# Nanobody variants against a Lin0512 family protein from Thermodesulfobium

Target sequence: MKKRLLIEMGMGVDQHGQSPTKAAIKAIKNAIQNVYITGLIEIFNVKNLSEIEIVAELALPHPAEVNIEEVKKAFPIQGNIEVIVKEGGMSIRALKIEELKDISNEIIICCAAVSVFVNVN

Starting nanobody, numbered sequentially along the chain: EVQLVESGGGQVETGGSLRLSCQASGSLDSIFFVAWFRQRPGKEREFVATIIIKDDITTYGSSVKGRFTISRDNAKSTVYLQMNSLKPEDTAVYYCYAWGEDDNSWGQGTQVTVSS

The predicted pose of the binder on its target:
């Protein structure tokens, strides 16, 4: 039986025009830092991370360009990870700075909502 | 990408102690947590211990709590696992794992063998 333990929010920014995927990864890592996922393992006597399920919803510009498999690799667990992408977030114009290896003058902001479930059986 | 190198494994008798080291190739400043996992023969990789780098908050798996202690030395960019009162059931390959803002990396593993 799966129980939703929590939902956490996160935000990620890609300033160097690198990709929507990098913004998504930063948003997910920002959200996960607020979820002491390793502490959940001890509290619920979970023997490995594969007993945790995660649903991540991402809202950002250019959702079709997100590499879902790369996003899944950003999680500290292996197992059941569902990633849902949708249009949202913010796209902001900024100066392109070659010394910072900027690819474009677009700044992308991604919002993430990460739900964590555990099996209690 | 951060590189992790484990050391300190080996063979020890039941009741003995070992200290494992996990040295990172760079500063721990961008790392959120470092964890130890182990894989016993024929079993899935399982959680052993973790330390949150910012606050030194530690968490232990139920089978090792009270016997193992995780710690770190930021000046050496190193995380330790002190393993006391070792049992044959602790025989495994031990892996260090770092997860942080820019990186998530596994070490190569170090073998611990506890003889009766």
């Amino acid at each position: 039986m799966k129980k939703r333990l929590l939902i956490e929010m996160g935000m990620g920014v890609d300033q160097h025009g690198q990709s929507p995927t990098k913004a998504a990864i930063k948003a997910i890592k920002n959200a996960i830092q607020n979820v002491y996922i390793t502490g959940l393992i001890e509290i619920f006597n979970v023997k490995n991370l594969s007993e945790i399920e995660i649903v991540a919803e991402l809202a950002l510009p250019h959702p079709a360009e997100v590499n879902i498999e790369e996003v899944k690799k950003a999680f500290p667990i292996q197992g059941n990870i569902e990633v849902i992408v949708k249009e949202g977030g913010m796209s902001i114009r900024a100066l392109k700075i070659e010394e910072l290896k900027d690819i474009s003058n677009e700044i992308i902001i991604c919002c993430a909502a990460v739900s964590v479930f555990v099996n209690v059986n | 990408e951060v590189q992790l190198v484990e050391s300190g494994g080996g063979q020890v008798e039941t009741g003995g102690s070992l200290r494992l080291s996990c040295q990172a190739s760079g500063s721990l400043d961008s790392i959120f947590f470092v964890a130890w996992f182990r894989q016993r023969p024929g079993k899935e990789r399982e959680f052993v211990a973790t330390i949150i780098i910012k606050d030194d908050i530690t968490t232990y798996g139920s089978s090792v709590k009270g016997r193992f202690t995780i710690s770190r030395d930021n000046a050496k960019s190193t995380v330790y696992l002190q393993m006391n009162s070792l049992k044959p059931e602790d025989t495994a390959v031990y892996y260090c794992y770092a997860w942080g803002e820019d990186d998530n990396s596994w070490g190569q593993g170090t073998q611990v063998t506890v003889s009766s």

All structures and binding effects described here are computed, and none has been measured.

## Phe33His + Asn104Asp

After Phe33His + Asn104Asp, predicted affinity is much lower than for the starting design, the first parent. The parent's Phe33, in CDR1, rests on target Pro76, while Asn104, in CDR3, hydrogen-bonds to target Lys29 and the Lys73 backbone. The variant has no reliable placement. A more polar ring and the loss of an amide donor are both plausible causes.

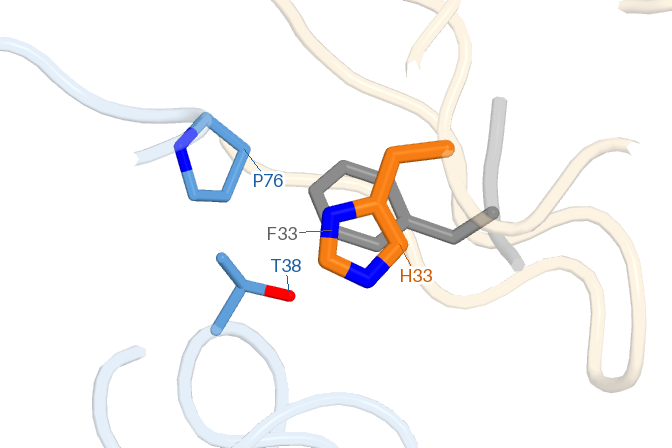
Phe33His near target Thr38 and Pro76, with the old side chain gray, the new one orange and target residues blue. Here and below, any dashes link polar atoms that lie close in one sampled model; the text counts only contacts that most of the models share.

## Tyr97Phe + Asp102Tyr

Predicted binding by the Tyr97Phe + Asp102Tyr variant falls far behind the parent's. In the parent's CDR3, Tyr97 lies against target Pro76 and Asp102 only brushes target Lys29. No dependable complex emerges, so the missing hydroxyl cannot be separated from the exchange of a small acid for a bulky ring.

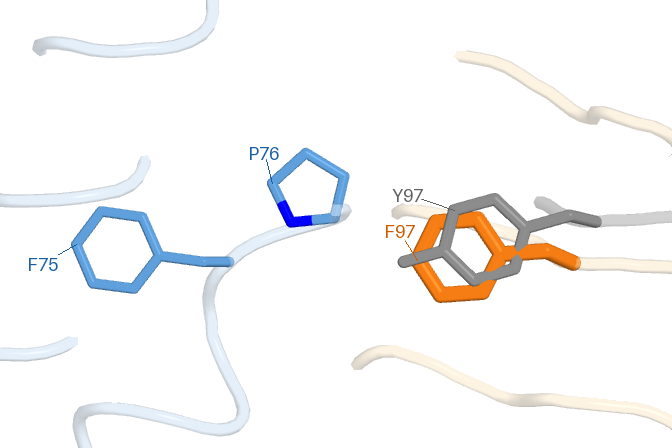
Tyr97Phe with target Phe75 and Pro76.

## Thr59Ser + Gly100Tyr

Thr59Ser + Gly100Tyr seems to hurt modelled binding severely. The parent's Thr59, in CDR2, contacts target Glu42, and Gly100, in CDR3, hydrogen-bonds through its backbone to target Lys29. The variant's position is uncertain. Serine offers less packing surface, and tyrosine may restrict a backbone shape that glycine allows.

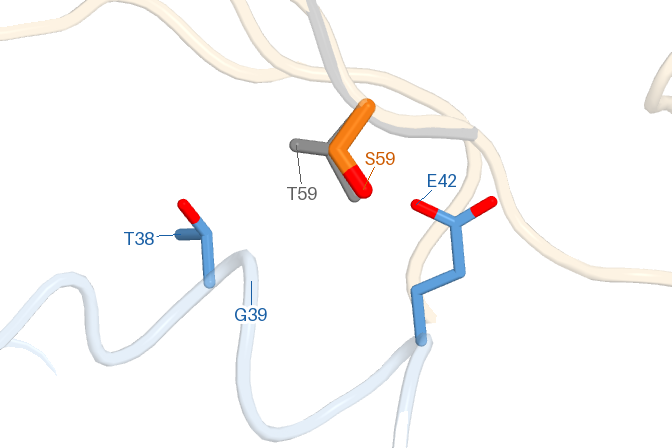
Thr59Ser, overlaid on the parent's pose, with target Thr38, Gly39 and Glu42.

## Thr50Ile + Asp103Ile

If Thr50Ile + Asp103Ile is made, binding is predicted to be better, and this variant becomes the parent. Thr50, in CDR2, has no consistent contact, whereas Ile50 grazes helical target residues Ile37, Thr38 and Ile41. Position 103, in CDR3, skims target Lys29 either way.

Binder Ile52 and Ile57 now pack against target Thr38, and Thr59 hydrogen-bonds to target Glu42, although Asn104 loses its bond to target Lys29. Closer seating of CDR2 on a largely nonpolar patch may explain the gain, but neither mutation is isolated.

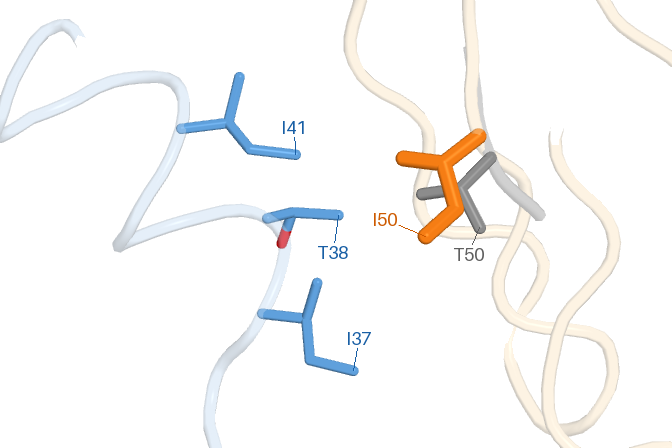
Thr50Ile with target Ile37, Thr38 and Ile41.

## Ile50Val + Trp99Ile

The computed effect of Ile50Val + Trp99Ile is strongly unfavorable for binding. The parent's Trp99, in CDR3, spans target Lys29, Ile32 and Pro76 and hydrogen-bonds to the Ala74 backbone, while Ile50 makes only light contacts. The variant cannot be placed reliably. Isoleucine lacks the indole's breadth and its hydrogen-bond donor, making position 99 the likelier cause.

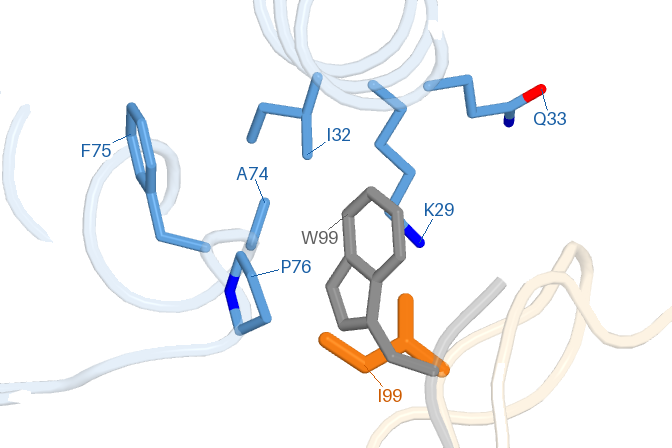
Trp99Ile, overlaid on the parent's pose, with target Lys29, Ile32, Gln33, Ala74, Phe75 and Pro76.

## Ile57Asn + Glu101Asp

When Ile57Asn + Glu101Asp is introduced, predicted binding improves, and both mutations are carried forward. In CDR2, Asn57 keeps isoleucine's packing on target Thr38 and adds a hydrogen bond to it. In CDR3, Asp101 keeps the backbone bond to target Lys29 and gains a bond to target Gln33. Framework Phe37 also meets target Leu49. Short polar side chains appear well matched to these polar partners.

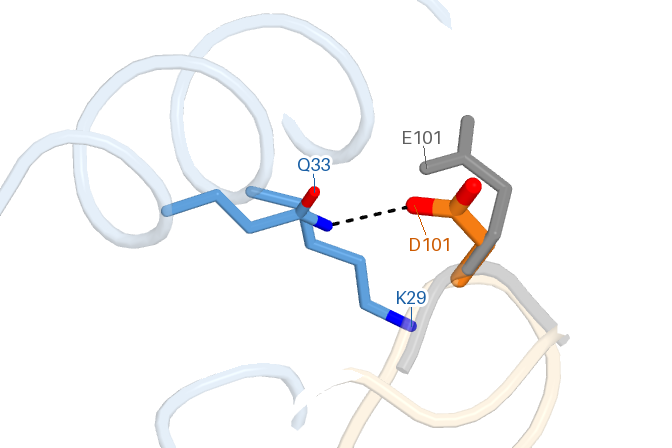
Glu101Asp with target Lys29 and Gln33.

## Thr59Ile + Asp102Asn

After Thr59Ile + Asp102Asn, modelled affinity is lower. Ile59 still packs against target Thr38, Ile41 and Glu42, but has no hydroxyl to bond with Glu42. Neutral Asn102 loses aspartate's faint contact with target Lys29. Binder Phe37 also leaves target Leu49, and binder Glu44 loses a bond to target Asn48. Packing alone may be insufficient at position 59.

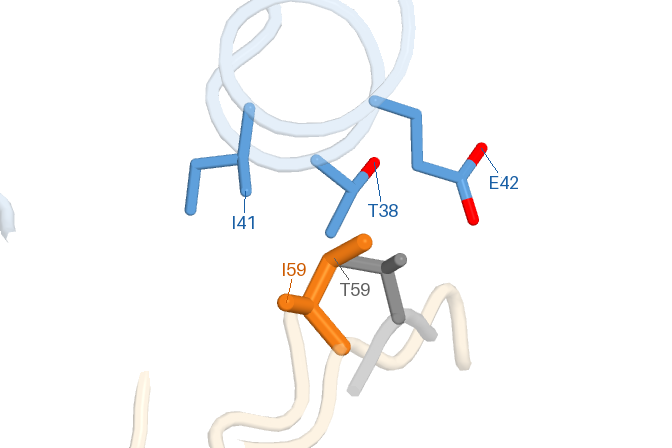
Thr59Ile with target Thr38, Ile41 and Glu42.

## Phe32Arg + Ile50Val

Predicted binding by the Phe32Arg + Ile50Val variant trails the parent's. In CDR1, Phe32 covers target Gln33 and Ile37, whereas Arg32 bonds to the backbone of target Lys29 and Ile32. The shorter Val50 grazes only target Ile41.

Binder Asn57 loses its hold on target Thr38, and Glu44 its bond to target Asn48. New contacts with target Asn34 and Ile77 apparently do not make up for the packing and bonds surrendered.

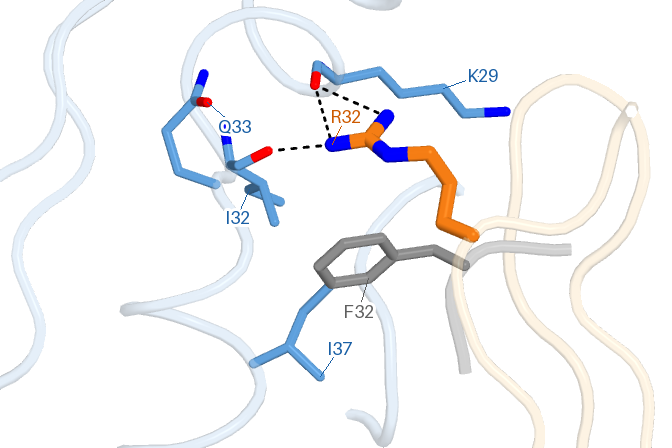
Phe32Arg with target Lys29, Ile32, Gln33 and Ile37.

## Ile52Leu + Asp101Glu

Ile52Leu + Asp101Glu seems to hurt computed binding. In CDR2, Leu52 sits against target Thr38 as isoleucine does. Glu101 retains the backbone bond to target Lys29 but loses the bond to target Gln33. Since the charge is unchanged, side-chain length may matter here, though leucine's different shape could contribute.

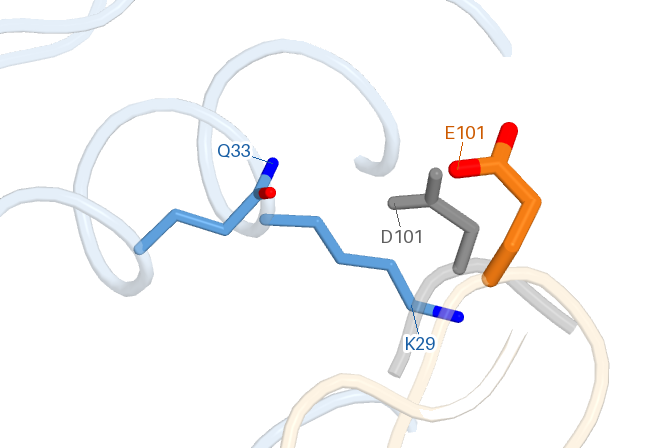
Asp101Glu with target Lys29 and Gln33.

## Thr58Tyr + Ile103Ala

If Thr58Tyr + Ile103Ala is made, binding is expected to be better, and this variant becomes the parent. In CDR2, Tyr58 brushes target Glu42 as well as the Thr38 that threonine grazes. Ala103, like isoleucine, only skims target Lys29.

Hydrogen bonds actually disappear: binder Glu44 to target Asn48, Tyr97 to the target Pro76 backbone, and the Asp101 backbone to target Lys29. The contacts do not explain the improvement.

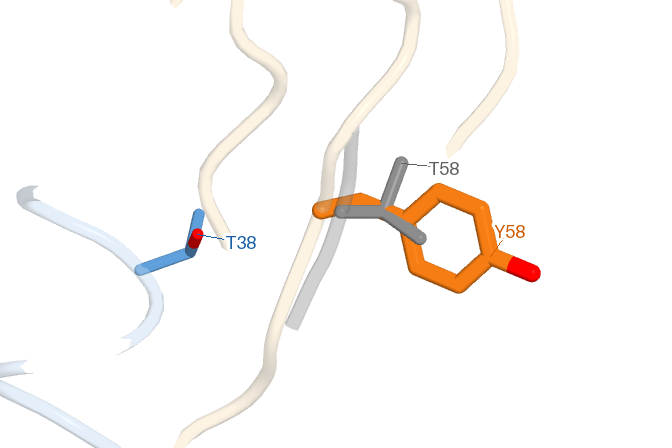
Thr58Tyr with target Thr38.

## Asn57Met + Tyr97Gln

The predicted effect of Asn57Met + Tyr97Gln is unfavorable for binding. Asn57, by now only lightly touching target Tyr36 and Thr38, gives way to a methionine packed on target Ile37. Gln97 trades ring packing on target Pro76 for a bond to its backbone.

The nanobody shifts, reaching target Phe44 while its Phe33, Phe47 and Ile52 leave target Ile37, Ile41 and Thr38, respectively. The new arrangement appears a poor substitute for the old.

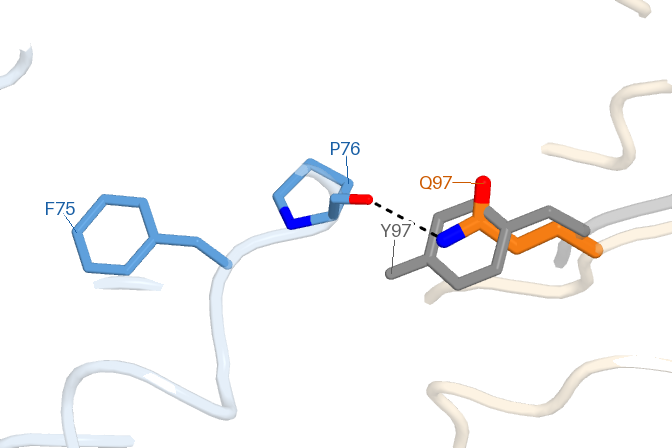
Tyr97Gln with target Phe75 and Pro76.

## Thr59Val + Gly100Phe

When Thr59Val + Gly100Phe is introduced, modelled binding declines sharply. Valine preserves threonine's packing on target Thr38, Ile41 and Glu42 but cannot hydrogen-bond to Glu42. Phe100 keeps the backbone bond to target Lys29, and binder Asn104 regains a bond to that lysine. The missing hydroxyl or strain from replacing glycine may be responsible, as the contacts alone hardly explain so large a drop.

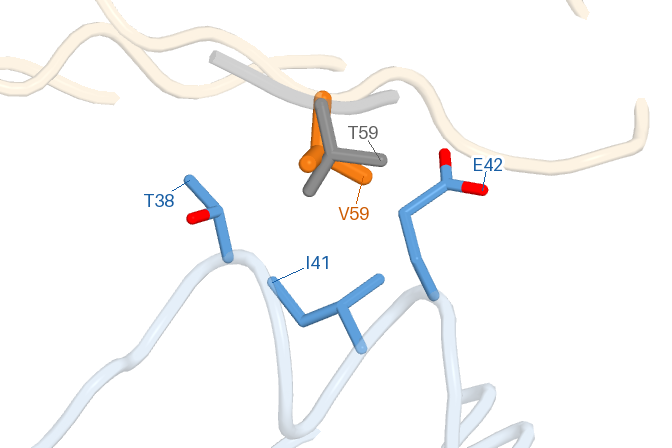
Thr59Val with target Thr38, Ile41 and Glu42.

## Ile52Tyr + Trp99Val

After Ile52Tyr + Trp99Val, predicted affinity is far lower, and no trustworthy pose is found. The parent's Trp99 covers target Lys29, Ile32, Gln33 and Pro76 and bonds to the Ala74 backbone. As with isoleucine earlier, a small branched residue probably cannot fill that role. Tyr52 may also crowd target Thr38, where Ile52 packs.

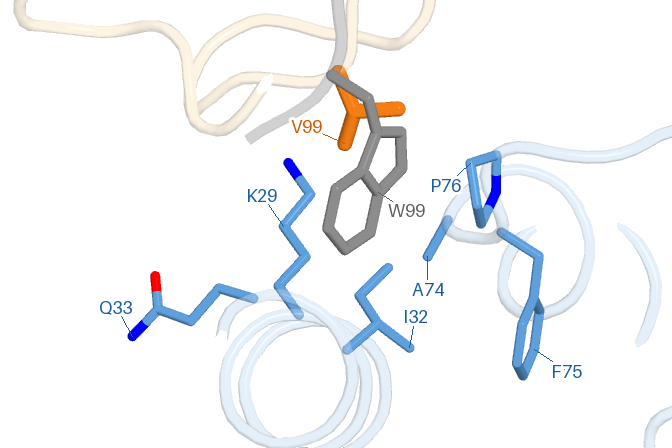
Trp99Val with target Lys29, Ile32, Gln33, Ala74, Phe75 and Pro76.

## Phe33Leu + Ile50Thr

Computed binding by the Phe33Leu + Ile50Thr variant is far weaker than the parent's. Phe33 bridges target Ile37 and Pro76, but Leu33 holds no consistent contact. Thr50 packs on target Ile41 while giving up light contact with Ile37 and Thr38, and binder Asp101 recovers its backbone bond to target Lys29. Leucine, although hydrophobic, seems to lack the ring's reach.

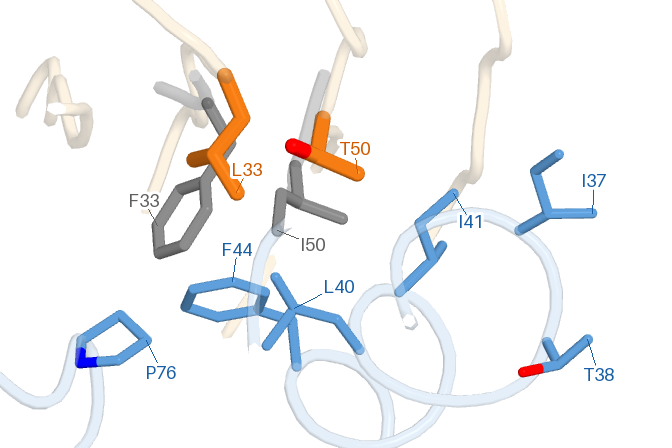
Phe33Leu + Ile50Thr with target Ile37, Thr38, Leu40, Ile41, Phe44 and Pro76.

## Asn57Leu + Asn104Tyr

Asn57Leu + Asn104Tyr seems to hurt predicted binding greatly. Leu57 grazes target Tyr36 and Thr38 just as asparagine does. Tyr104 loses the hydrogen bond to the target Lys73 backbone and merely brushes Lys73 and Gln78. Binder Asp101 again recovers its backbone bond to target Lys29. The clearest loss is at 104, suggesting that a compact amide suits that spot.

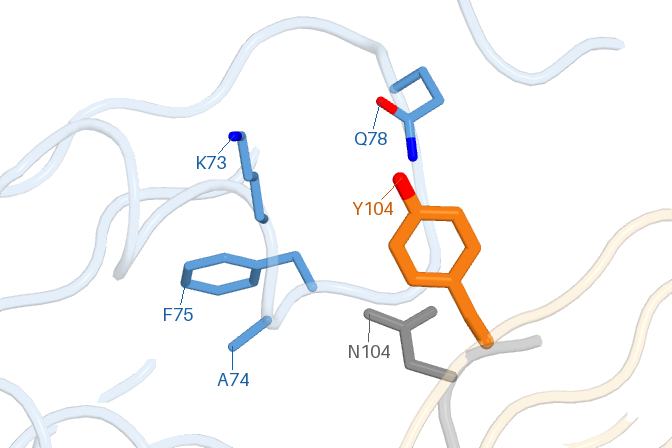
Asn104Tyr with target Lys73, Ala74, Phe75 and Gln78.

## Phe33Leu + Asp101Lys

If Phe33Leu + Asp101Lys is made, binding is predicted to be much poorer. Leu33 again fails to hold target Ile37 and Pro76. Lys101 loses the bond to target Gln33 and finds no stable partner, possibly because target Lys29 repels it. The nanobody moves, and its Thr59 parts from target Glu42.

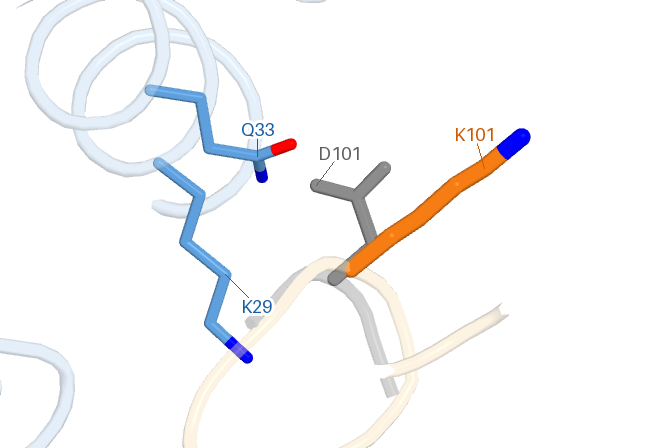
Asp101Lys with target Lys29 and Gln33.

## Asn57Ile + Asp101Glu

The modelled effect of Asn57Ile + Asp101Glu, which restores both starting residues, is strongly unfavorable for binding. Ile57 now packs on target Ile37 instead of skimming Tyr36 and Thr38. Glu101 exchanges the bond to target Gln33 for a backbone bond to target Lys29.

The pose shifts, bringing binder Phe33, Phe37 and Phe47 onto target Phe44, while the parent's packing on target Ile37, Thr38 and Ile41 is disrupted. This resembles the Met57 variant and reinforces the case for Asn57 and Asp101 together.

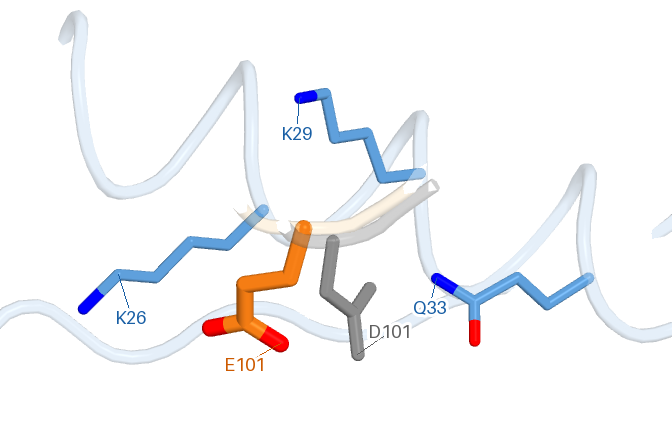
Asp101Glu with target Lys26, Lys29 and Gln33.

## Asn57Arg + Asp101Glu

When Asn57Arg + Asp101Glu is introduced, predicted binding declines steeply. Arg57 also settles on target Ile37, and Glu101 only brushes target Lys29 and Gln33. Binder Phe33, Phe47 and Ile52 lose the same partners as before, and contacts with target Phe44 reappear. Since charged arginine behaves like methionine and isoleucine, hydrophobicity alone is unlikely to explain the rearrangement.

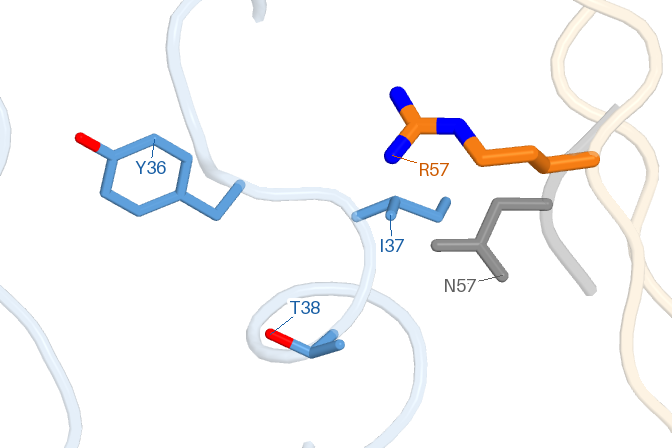
Asn57Arg with target Tyr36, Ile37 and Thr38.

## Tyr58Phe + Tyr97Trp

After Tyr58Phe + Tyr97Trp, computed affinity is lower. Phe58 keeps the light contacts with target Thr38 and Glu42, and Trp97 still rests on target Pro76. However, binder Trp99 no longer packs on target Gln33. The larger ring at 97 may disturb it, though the loss of either tyrosine hydroxyl could also matter.

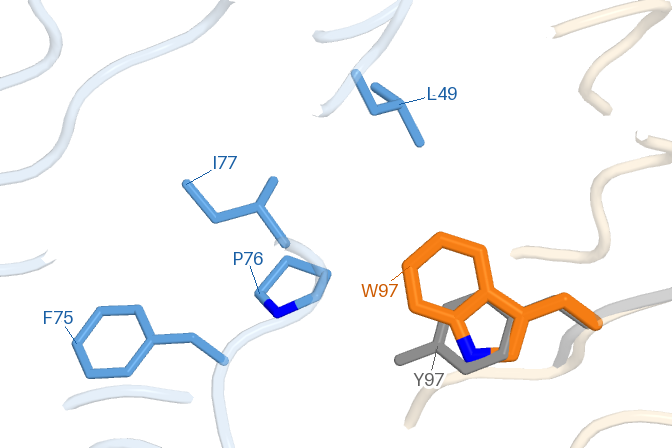
Tyr97Trp with target Leu49, Phe75, Pro76 and Ile77.

## The resulting design

The best design overall is the Thr58Tyr + Ile103Ala variant, which differs from the start by Thr50Ile + Ile57Asn + Thr58Tyr + Glu101Asp + Asp103Ala. Its interface is modelled with confidence, and it is predicted to bind far better than the starting nanobody.

Final sequence: EVQLVESGGGQVETGGSLRLSCQASGSLDSIFFVAWFRQRPGKEREFVAIIIIKDDNYTYGSSVKGRFTISRDNAKSTVYLQMNSLKPEDTAVYYCYAWGDDANSWGQGTQVTVSS

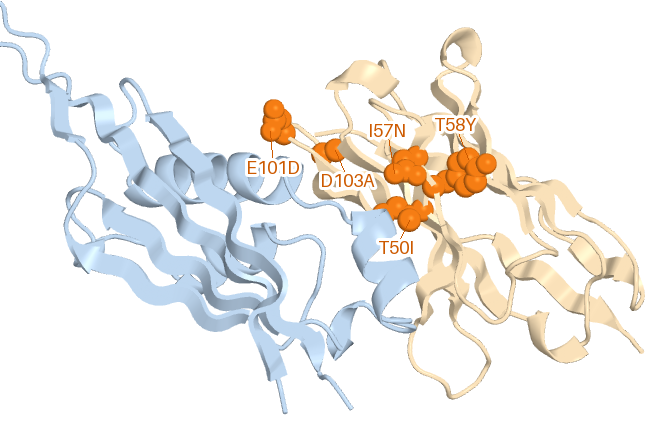
The final complex, with the target pale blue, the binder pale orange and side chains that differ from the start as orange spheres.

## What the predictions favor on this target

Because mutations come in pairs, preferences at individual positions are inferences. The predictions favor aromatic cover for the target's helical Ile32, Gln33 and Ile37 and its loop residue Pro76. Binder Trp99 is central, combining broad packing with a bond to the target Ala74 backbone. Phe33 and Tyr97 join it on target Pro76, and Phe32 covers target Gln33 and Ile37.

Along target Thr38, Ile41 and Glu42, they favor nonpolar packing from binder Phe47 and Ile52, with Ile50 alongside, plus the hydroxyl of Thr59 for Glu42. Elsewhere, small residues fare best: binder Gly100 for its backbone bond to target Lys29, Asp101 for target Gln33, Asn104 for the target Lys73 backbone, and Asn57 near target Tyr36 and Thr38. Binder Tyr58 and Ala103 are worth keeping, although their benefit is unexplained.

The predictions argue against replacing the binder's aromatics at 32, 33, 97 or 99, removing the hydroxyl at 59, putting a ring at 100 or 104, or lengthening the side chain at 101. They also disfavor bulkier replacements for Asn57, most of which accompany a trade of the established packing for contacts with target Phe44.